# Substitutions in a minibinder for PTS lactose transporter subunit IIB

The target is PTS lactose transporter subunit IIB from Lacticaseibacillus.

Target sequence: MSQKTIIACCASSMITSKIVAEKILQLAKDHMIEAPKIIQCKFDEVHDKLQGEKVDCIIPTSPFPLEIDCSIKVILGTPLITGTNEIQTLDDVLVMLKS

Starting minibinder: GPSLKELAEELDRILESPDFREFVENASPRTRQNVKRLIELWRELQRKGEVTKDTLADVVWAFLERVKSSKPFEAKARLARRFEELLQQVEALN

Co-folded model of the target and the binder:
Amino acid sequence: MSQKTIIACCASSMITSKIVAEKILQLAKDHMIEAPKIIQCKFDEVHDKLQGEKVDCIIPTSPFPLEIDCSIKVILGTPLITGTNEIQTLDDVLVMLKS
Amino acid sequence: GPSLKELAEELDRILESPDFREFVENASPRTRQNVKRLIELWRELQRKGEVTKDTLADVVWAFLERVKSSKPFEAKARLARRFEELLQQVEALN
Repeated sequence: MSQKTIIACCASSMITSKIVAEKILQLAKDHMIEAPKIIQCKFDEVHDKLQGEKVDCIIPTSPFPLEIDCSIKVILGTPLITGTNEIQTLDDVLVMLKS
Repeated sequence: GPSLKELAEELDRILESPDFREFVENASPRTRQNVKRLIELWRELQRKGEVTKDTLADVVWAFLERVKSSKPFEAKARLARRFEELLQQVEALN
């Protein structure tokens, strides 16, 4: 199982994507999984980042307006900021990290 | 209308308010941990001179959503309204 690459993205600033990135790294550490590579960017940079390397999952911090190749998993990261459904969202990320 | 600096100062006043203290005192351990981290991020932005319309809006939004998702407490509606009004003012900046 190779290291995962994740885009953590947001609409405008990098604060919410930073929170998501930190939680993913802590989740991997807590489960003794190799730390994923995390690319933080804004929504309008996602397409360019996808051209540069293989990405396993995109985790936007708000509802994501862009169409993405259907083969790339998208997990909405808003629960990691708000707390509503946070445990289920962490479980979904964990499943992706182990896949 | 109010300046970015005045809106940042309003966030500081909210975080120091009795209503915010009540929120934290009634919060779950998970929420308290997340709120503590969010306060640390806010202080880091201030220290580094990185408070902008976008970074302030994101921080205020994150606080607002944590309050909205919390269990009931007496000041909840008042605190949420205060954060929501602040967010609207930040988003209205030129």

All structures and binding effects described here are predicted by computer, and none comes from a laboratory measurement.

## R66->Y

What happens when tyrosine replaces R66 in the binder's fourth helix?

Prediction: Predicted affinity falls sharply. R66 forms a salt bridge with target E86, hydrogen bonds to the backbone of L80 and I81, and rests against T82, though it also lies near the positively charged K23. The mutant has no reliable modelled placement, perhaps because a rigid ring fits poorly where a flexible chain lay. The starting design stays.

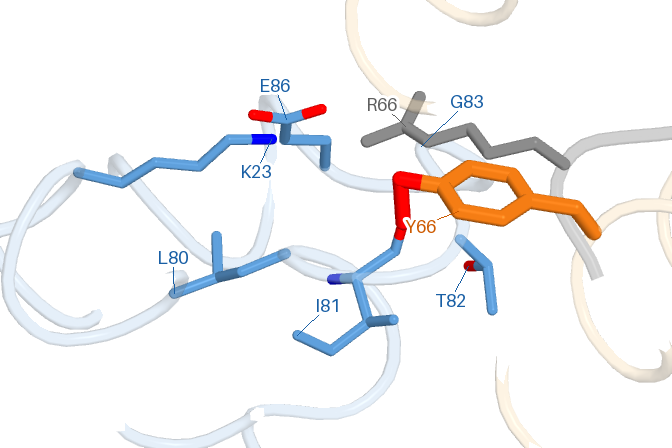
R66->Y near target K23, L80, I81, T82 and E86, with the old side chain gray, the new one orange and target residues blue. Each close-up shows one of several predicted models, with close polar atoms joined by dashes; the text follows the consensus of the predictions, so the two can differ.

## R66->E

How does a negative charge fare at the same position?

Prediction: The mutant is predicted to bind far worse than the starting design, and its position on the target is uncertain. Glutamate might complement target K23, but it would also face the negative E86 and cannot donate hydrogen bonds to backbone carbonyls. It is dropped.

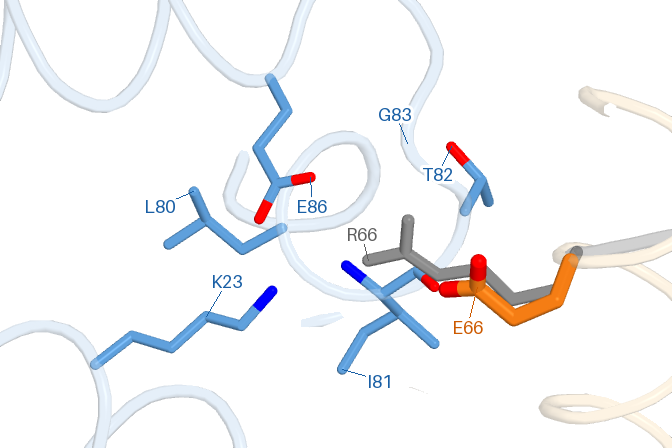
R66->E laid onto the earlier design's pose, near target K23, L80, I81, T82 and E86.

## V59->F

What does a larger hydrophobic side chain do at binder position 59, in helix 4?

Prediction: Predicted binding is much weaker. V59 only grazes target I15, and phenylalanine could in principle cover more of it. Yet no dependable complex emerges, which suggests there is too little room for the ring. Valine stays.

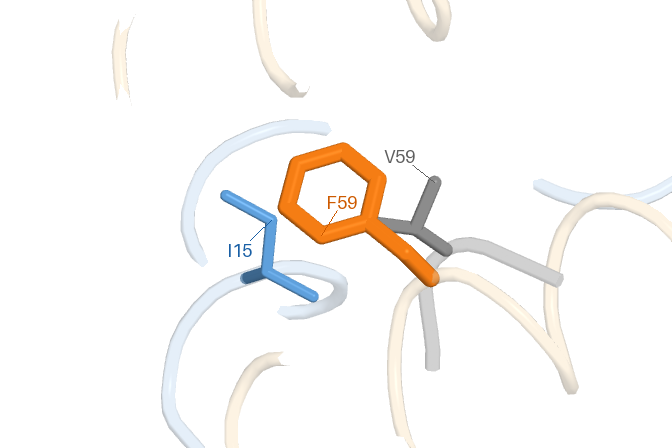
V59->F beside target I15.

## W61->H

Can histidine stand in for the binder's W61, also in helix 4?

Prediction: This mutant ranks far lower. Tryptophan spreads its double ring over target T16, T78, I81 and T82. Histidine is smaller and more polar, so it probably cannot cover that patch, and the binder finds no convincing fit. W61 is retained.

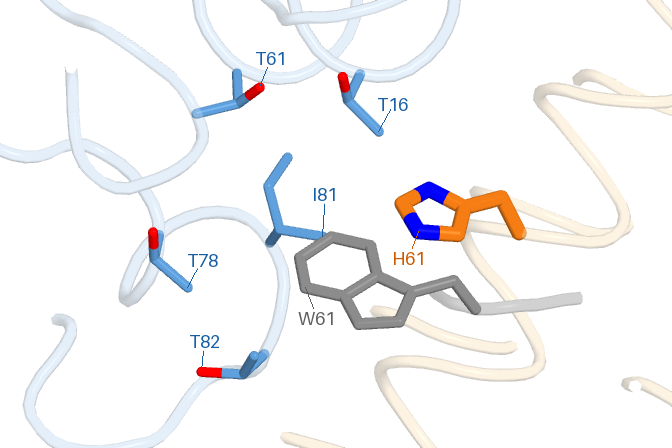
W61->H among target T16, T61, T78, I81 and T82.

## R30->F and A62->M

What comes of adding two hydrophobic residues, in binder helices 3 and 4?

Prediction: Predicted affinity is about the same. R30 skims target E86, I87 and L90, whereas F30 lies against E86. A62 hardly reaches target I81, while M62 meets both I81 and I15. Binder L41 and D58 also gain contact with I15, and L41 leaves target K18. The extra packing brings no net benefit, and the pair is not kept.

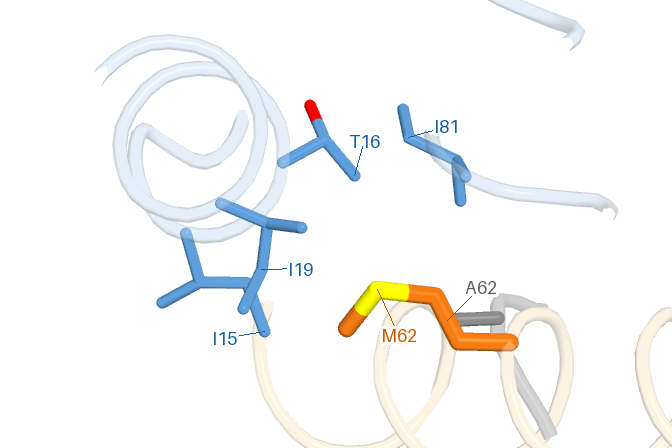
A62->M near target I15, T16, I19 and I81.

## D54->Y

How does tyrosine do in place of D54, early in the binder's fourth helix?

Prediction: Predicted affinity decreases steeply. D54 sits against S12 in a target loop, and the mutant has no trustworthy bound arrangement. Both size and charge change, but that modest contact does not explain so large a loss. The starting design is still the best design so far.

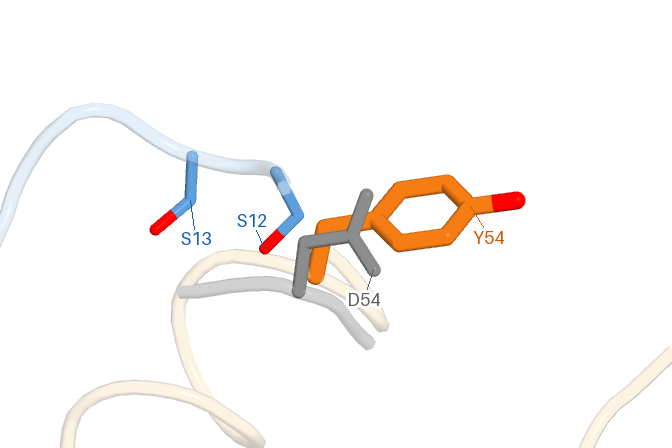
D54->Y next to target S12 and S13.

## R37->K

Does it matter which positive residue occupies position 37 in binder helix 3?

Prediction: With lysine, predicted binding is far weaker. R37 makes a salt bridge with target E22 while lying close to the like-charged K18. Lysine keeps the charge, yet the complex becomes uncertain. Arginine's longer reach and broad, flat tip may be needed to engage E22, so it stays.

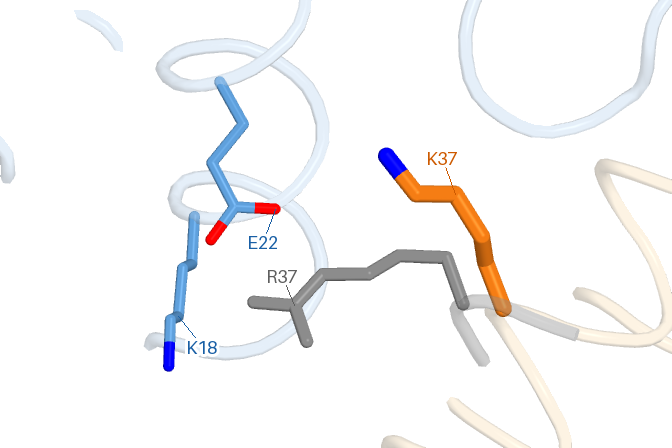
R37->K with target K18 and E22.

## D54->S

What about a small, polar serine at binder position 54?

Prediction: The mutant is predicted to bind much worse, with no clear placement on the target. Since serine and tyrosine both fare badly in place of the aspartate beside target S12, bulk alone is an unlikely cause. The contacts leave the reason open, and D54 remains.

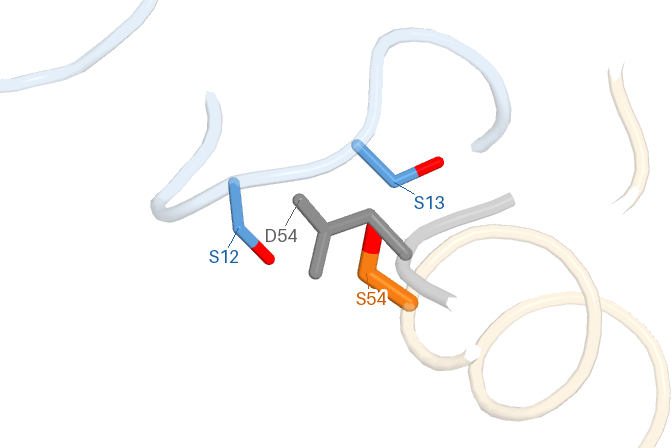
D54->S next to target S12 and S13.

## R30->F

What does phenylalanine at binder position 30 do without the accompanying methionine?

Prediction: Predicted affinity rises. Arginine's glancing contacts with target E86, I87 and L90 give way to a ring resting on E86, plausibly against the carbon portion of that side chain. The comparison also suggests that A62->M cancelled this benefit in the earlier pair. R30->F is carried forward, and this mutant becomes the best design so far.

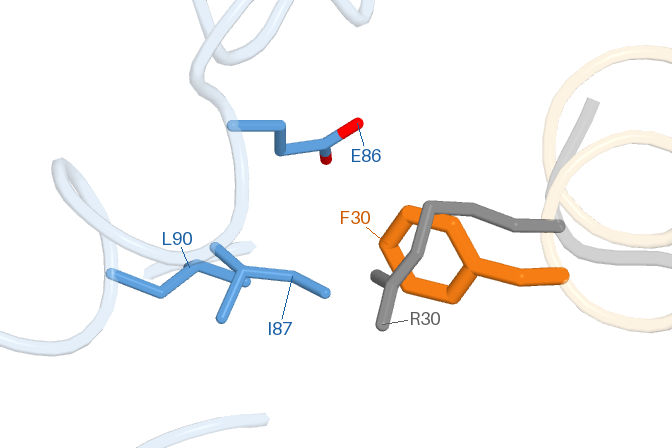
R30->F near target E86, I87 and L90.

## T55->S and R66->M

How does the F30 design respond to serine at 55 and methionine at 66, both in helix 4?

Prediction: Predicted affinity increases greatly. Binder T55 lay against target I15, while S55 only brushes I15 and S13. M66 gives up arginine's salt bridge and backbone hydrogen bonds, escapes the like charge of target K23, and nestles against I81.

The surrounding interface rearranges. Binder T31 and N34 gain hydrogen bonds to the backbone of target T82 and L80, respectively, and F30 reaches target G83. Binder E44 loses its salt bridge to K18, D58 its hydrogen bond to S13, and W61 its contact with T78.

A flexible, uncharged methionine may suit I81 and let helix 3 settle against the target in a way that arginine, tyrosine and glutamate do not, although this pair alone cannot assign the credit. Both substitutions join the best design so far.

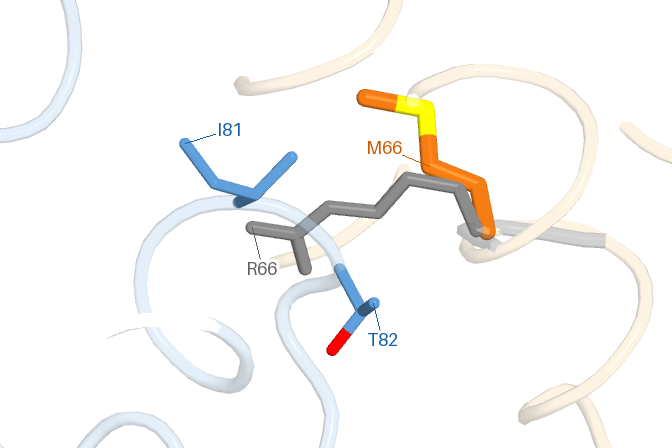
R66->M near target I81 and T82, with the old binder laid onto the new pose.

## V59->N

What is the effect of a polar side chain at binder position 59?

Prediction: Predicted binding is weaker. In the best design so far, V59 sits snugly against target I15, and asparagine keeps only a faint contact. Binder D58 regains its hydrogen bond to target S13, which does not compensate. Together with the phenylalanine result, this suggests that the position suits a compact hydrophobic residue. Valine stays.

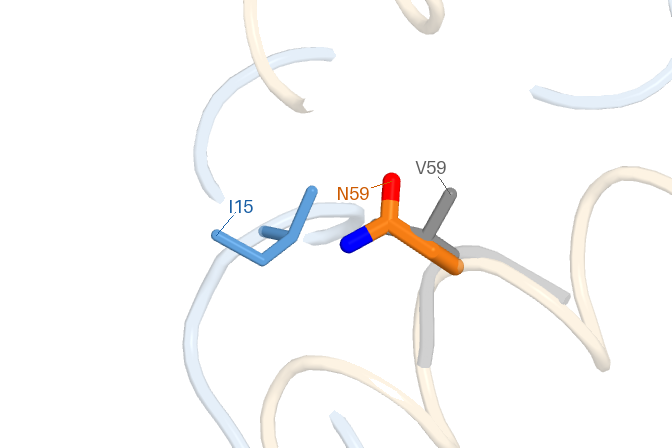
V59->N beside target I15.

## E91->R

Does reversing a charge in the binder's fifth helix matter?

Prediction: The mutant ranks about level with the best design so far. Neither glutamate nor arginine makes a lasting contact with the target here, which probably explains the indifference. The substitution is not adopted.

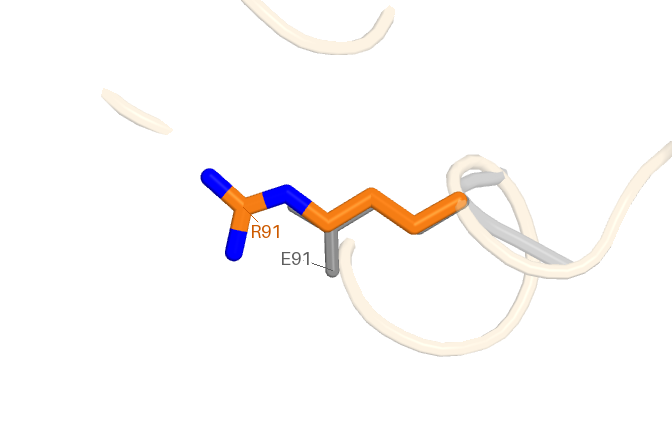
E91->R, with no target residue close enough to be drawn.

## S28->A and N34->Q

What follows from alanine in a binder loop and a longer amide in helix 3?

Prediction: Predicted affinity falls. A28 loses serine's light touch on target G83. N34 hydrogen bonds to target K23, E86 and the backbone of L80 and I81. Q34 keeps the bonds to K23 and L80 and still leans on I81, but loses the bonds to E86 and I81.

Binder F30 also leaves target I87 and gains K23 and L80, while binder Q33 bonds to K23. Glutamine's extra length may distort a close-fitting network, though either substitution could contribute. Neither is kept.

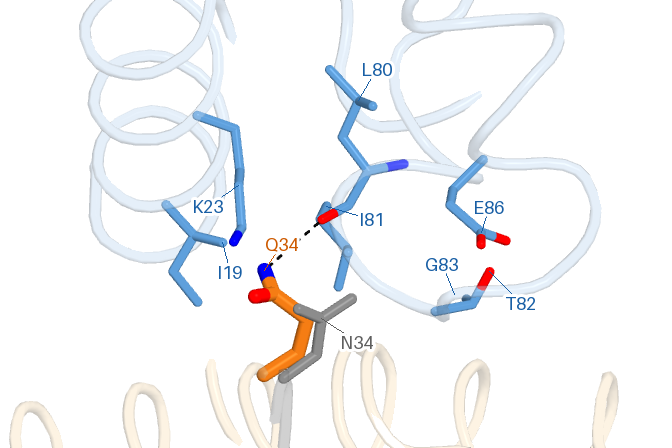
N34->Q among target K23, L80, I81 and E86.

## T31->L and N34->F

How do hydrophobic residues fare at these two positions in binder helix 3?

Prediction: The mutant ranks far lower and lacks a credible bound structure. T31 hydrogen bonds to the backbone of target T82, and N34 to K23, E86 and the nearby backbone. Leucine and phenylalanine side chains can make none of these bonds, a likely cause, although their separate effects are unknown. Both are discarded.

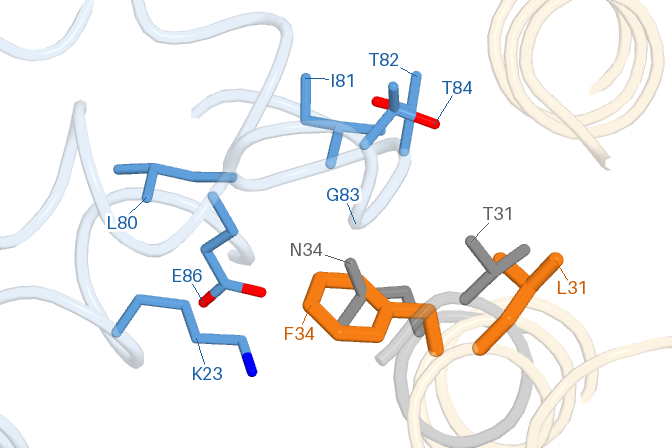
N34->F and T31->L near target K23, L80, I81, T82 and E86.

## N34->W

What does tryptophan do at binder position 34 when nothing else changes?

Prediction: Predicted affinity decreases sharply, and the complex is no longer well defined. Tryptophan can donate a hydrogen bond, but its bulky ring is unlikely to reproduce asparagine's links to target K23, L80, I81 and E86. This loss belongs to position 34 alone, and asparagine stays.

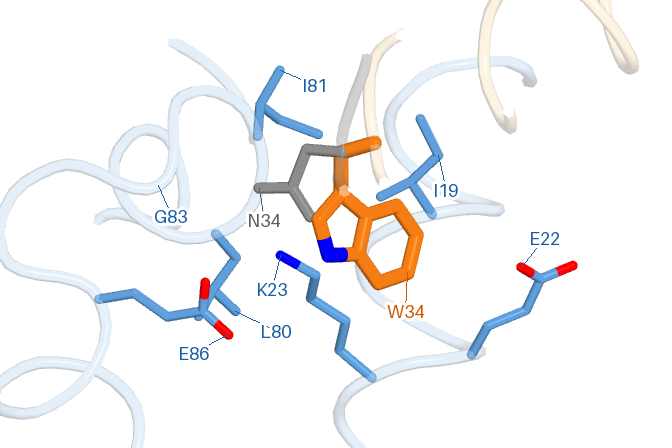
N34->W among target K23, L80, I81 and E86.

## N34->R and L41->R

What happens with a pair of new arginines in binder helix 3?

Prediction: This mutant is predicted to bind far worse, and it cannot be placed with confidence. R34 would put a long, positive side chain into asparagine's network beside target K23. R41 would replace a leucine that covers target I15, K18 and I19, bringing charge to a largely hydrophobic contact. Either could be responsible, and neither is carried forward.

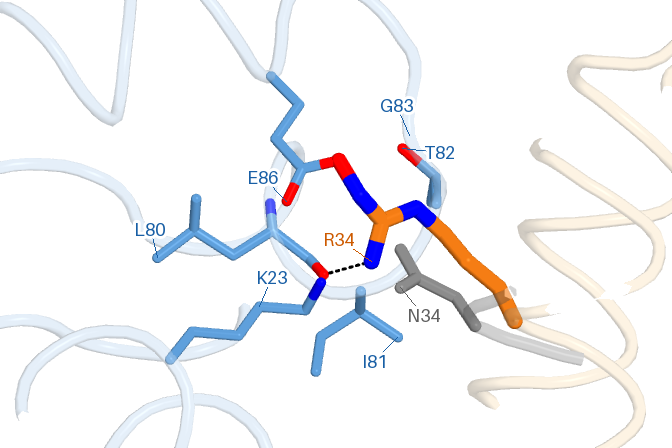
N34->R near target K23, L80, I81 and E86.

## F30->N and D54->H

How does the binder respond to asparagine at 30 together with histidine at 54?

Prediction: Predicted binding is essentially unchanged. F30 covers target G83, E86 and I87, whereas N30 keeps only G83. H54 rests on target S12, as aspartate did. The effects might offset each other, or the rearranged interface may depend less on these positions. Neither F30 nor D54 appears indispensable in this setting, but both stay in the best design so far.

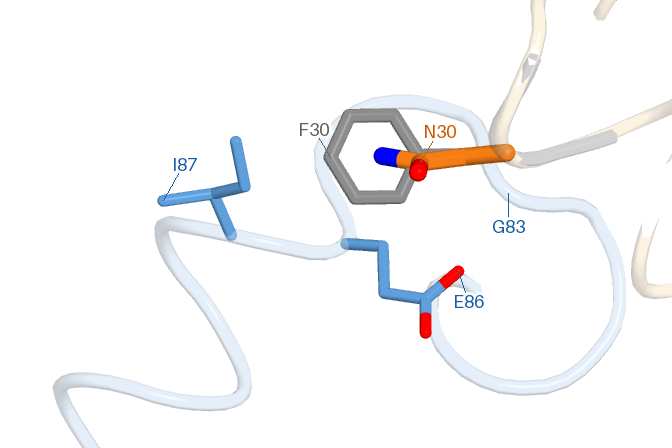
F30->N near target G83, E86 and I87.

## S55->T

What does restoring the binder's original threonine at position 55 do?

Prediction: Predicted affinity holds steady. T55 fits more closely against target I15 than serine does, and binder D58 recovers its hydrogen bond to target S13, with no net gain. Because this mutant still has M66, it points to R66->M as the main source of the earlier large improvement. S55 is retained.

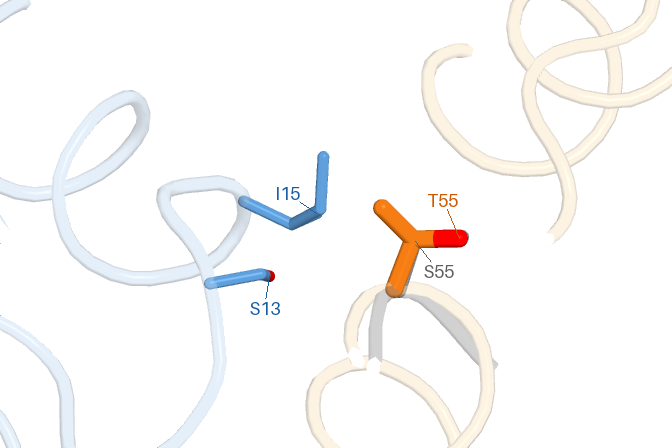
S55->T beside target S13 and I15.

## The final design

The best design overall carries R30->F, T55->S and R66->M. It is predicted to bind far better than the starting design, with a confidently modelled interface.

Final sequence: GPSLKELAEELDRILESPDFREFVENASPFTRQNVKRLIELWRELQRKGEVTKDSLADVVWAFLEMVKSSKPFEAKARLARRFEELLQQVEALN

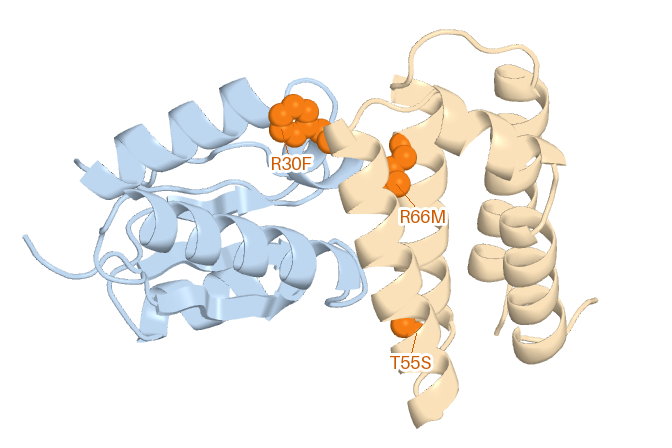
The final complex, with the target pale blue, the binder pale orange and the side chains that differ from the start as orange spheres.

## What this target wants from a binder

The predictions favor hydrophobic cover for the target's exposed isoleucines. Binder L38, L41, L45 and V59 shield I15 and I19, while M66 meets I81. Position 66 does best with flexible, uncharged methionine, even at the cost of a salt bridge. Position 59 prefers a compact nonpolar residue, and position 61 prefers tryptophan's broad ring, beside target T16 and S62, to histidine.

Around this packing, the predictions favor closely fitted polar groups. Binder N34 links target K23 and E86 with the backbone of L80 and I81, and every mutant replacing it ranks lower. Binder R37 pairs with target E22. The binder's T31, D58 and S69 hydrogen bond to target T82, T16 and T84, respectively, though none is tested alone.

Other positions allow more choice. Phenylalanine improves on arginine at 30, and N30 paired with H54 is tolerated in the final design. Position 55 accepts serine or threonine, and position 91 takes either charge.

The substitutions to avoid, by these predictions, are tyrosine or glutamate at 66, larger residues at 34, lysine at 37, phenylalanine or asparagine at 59, histidine at 61 and, at least in the starting design, tyrosine or serine at 54.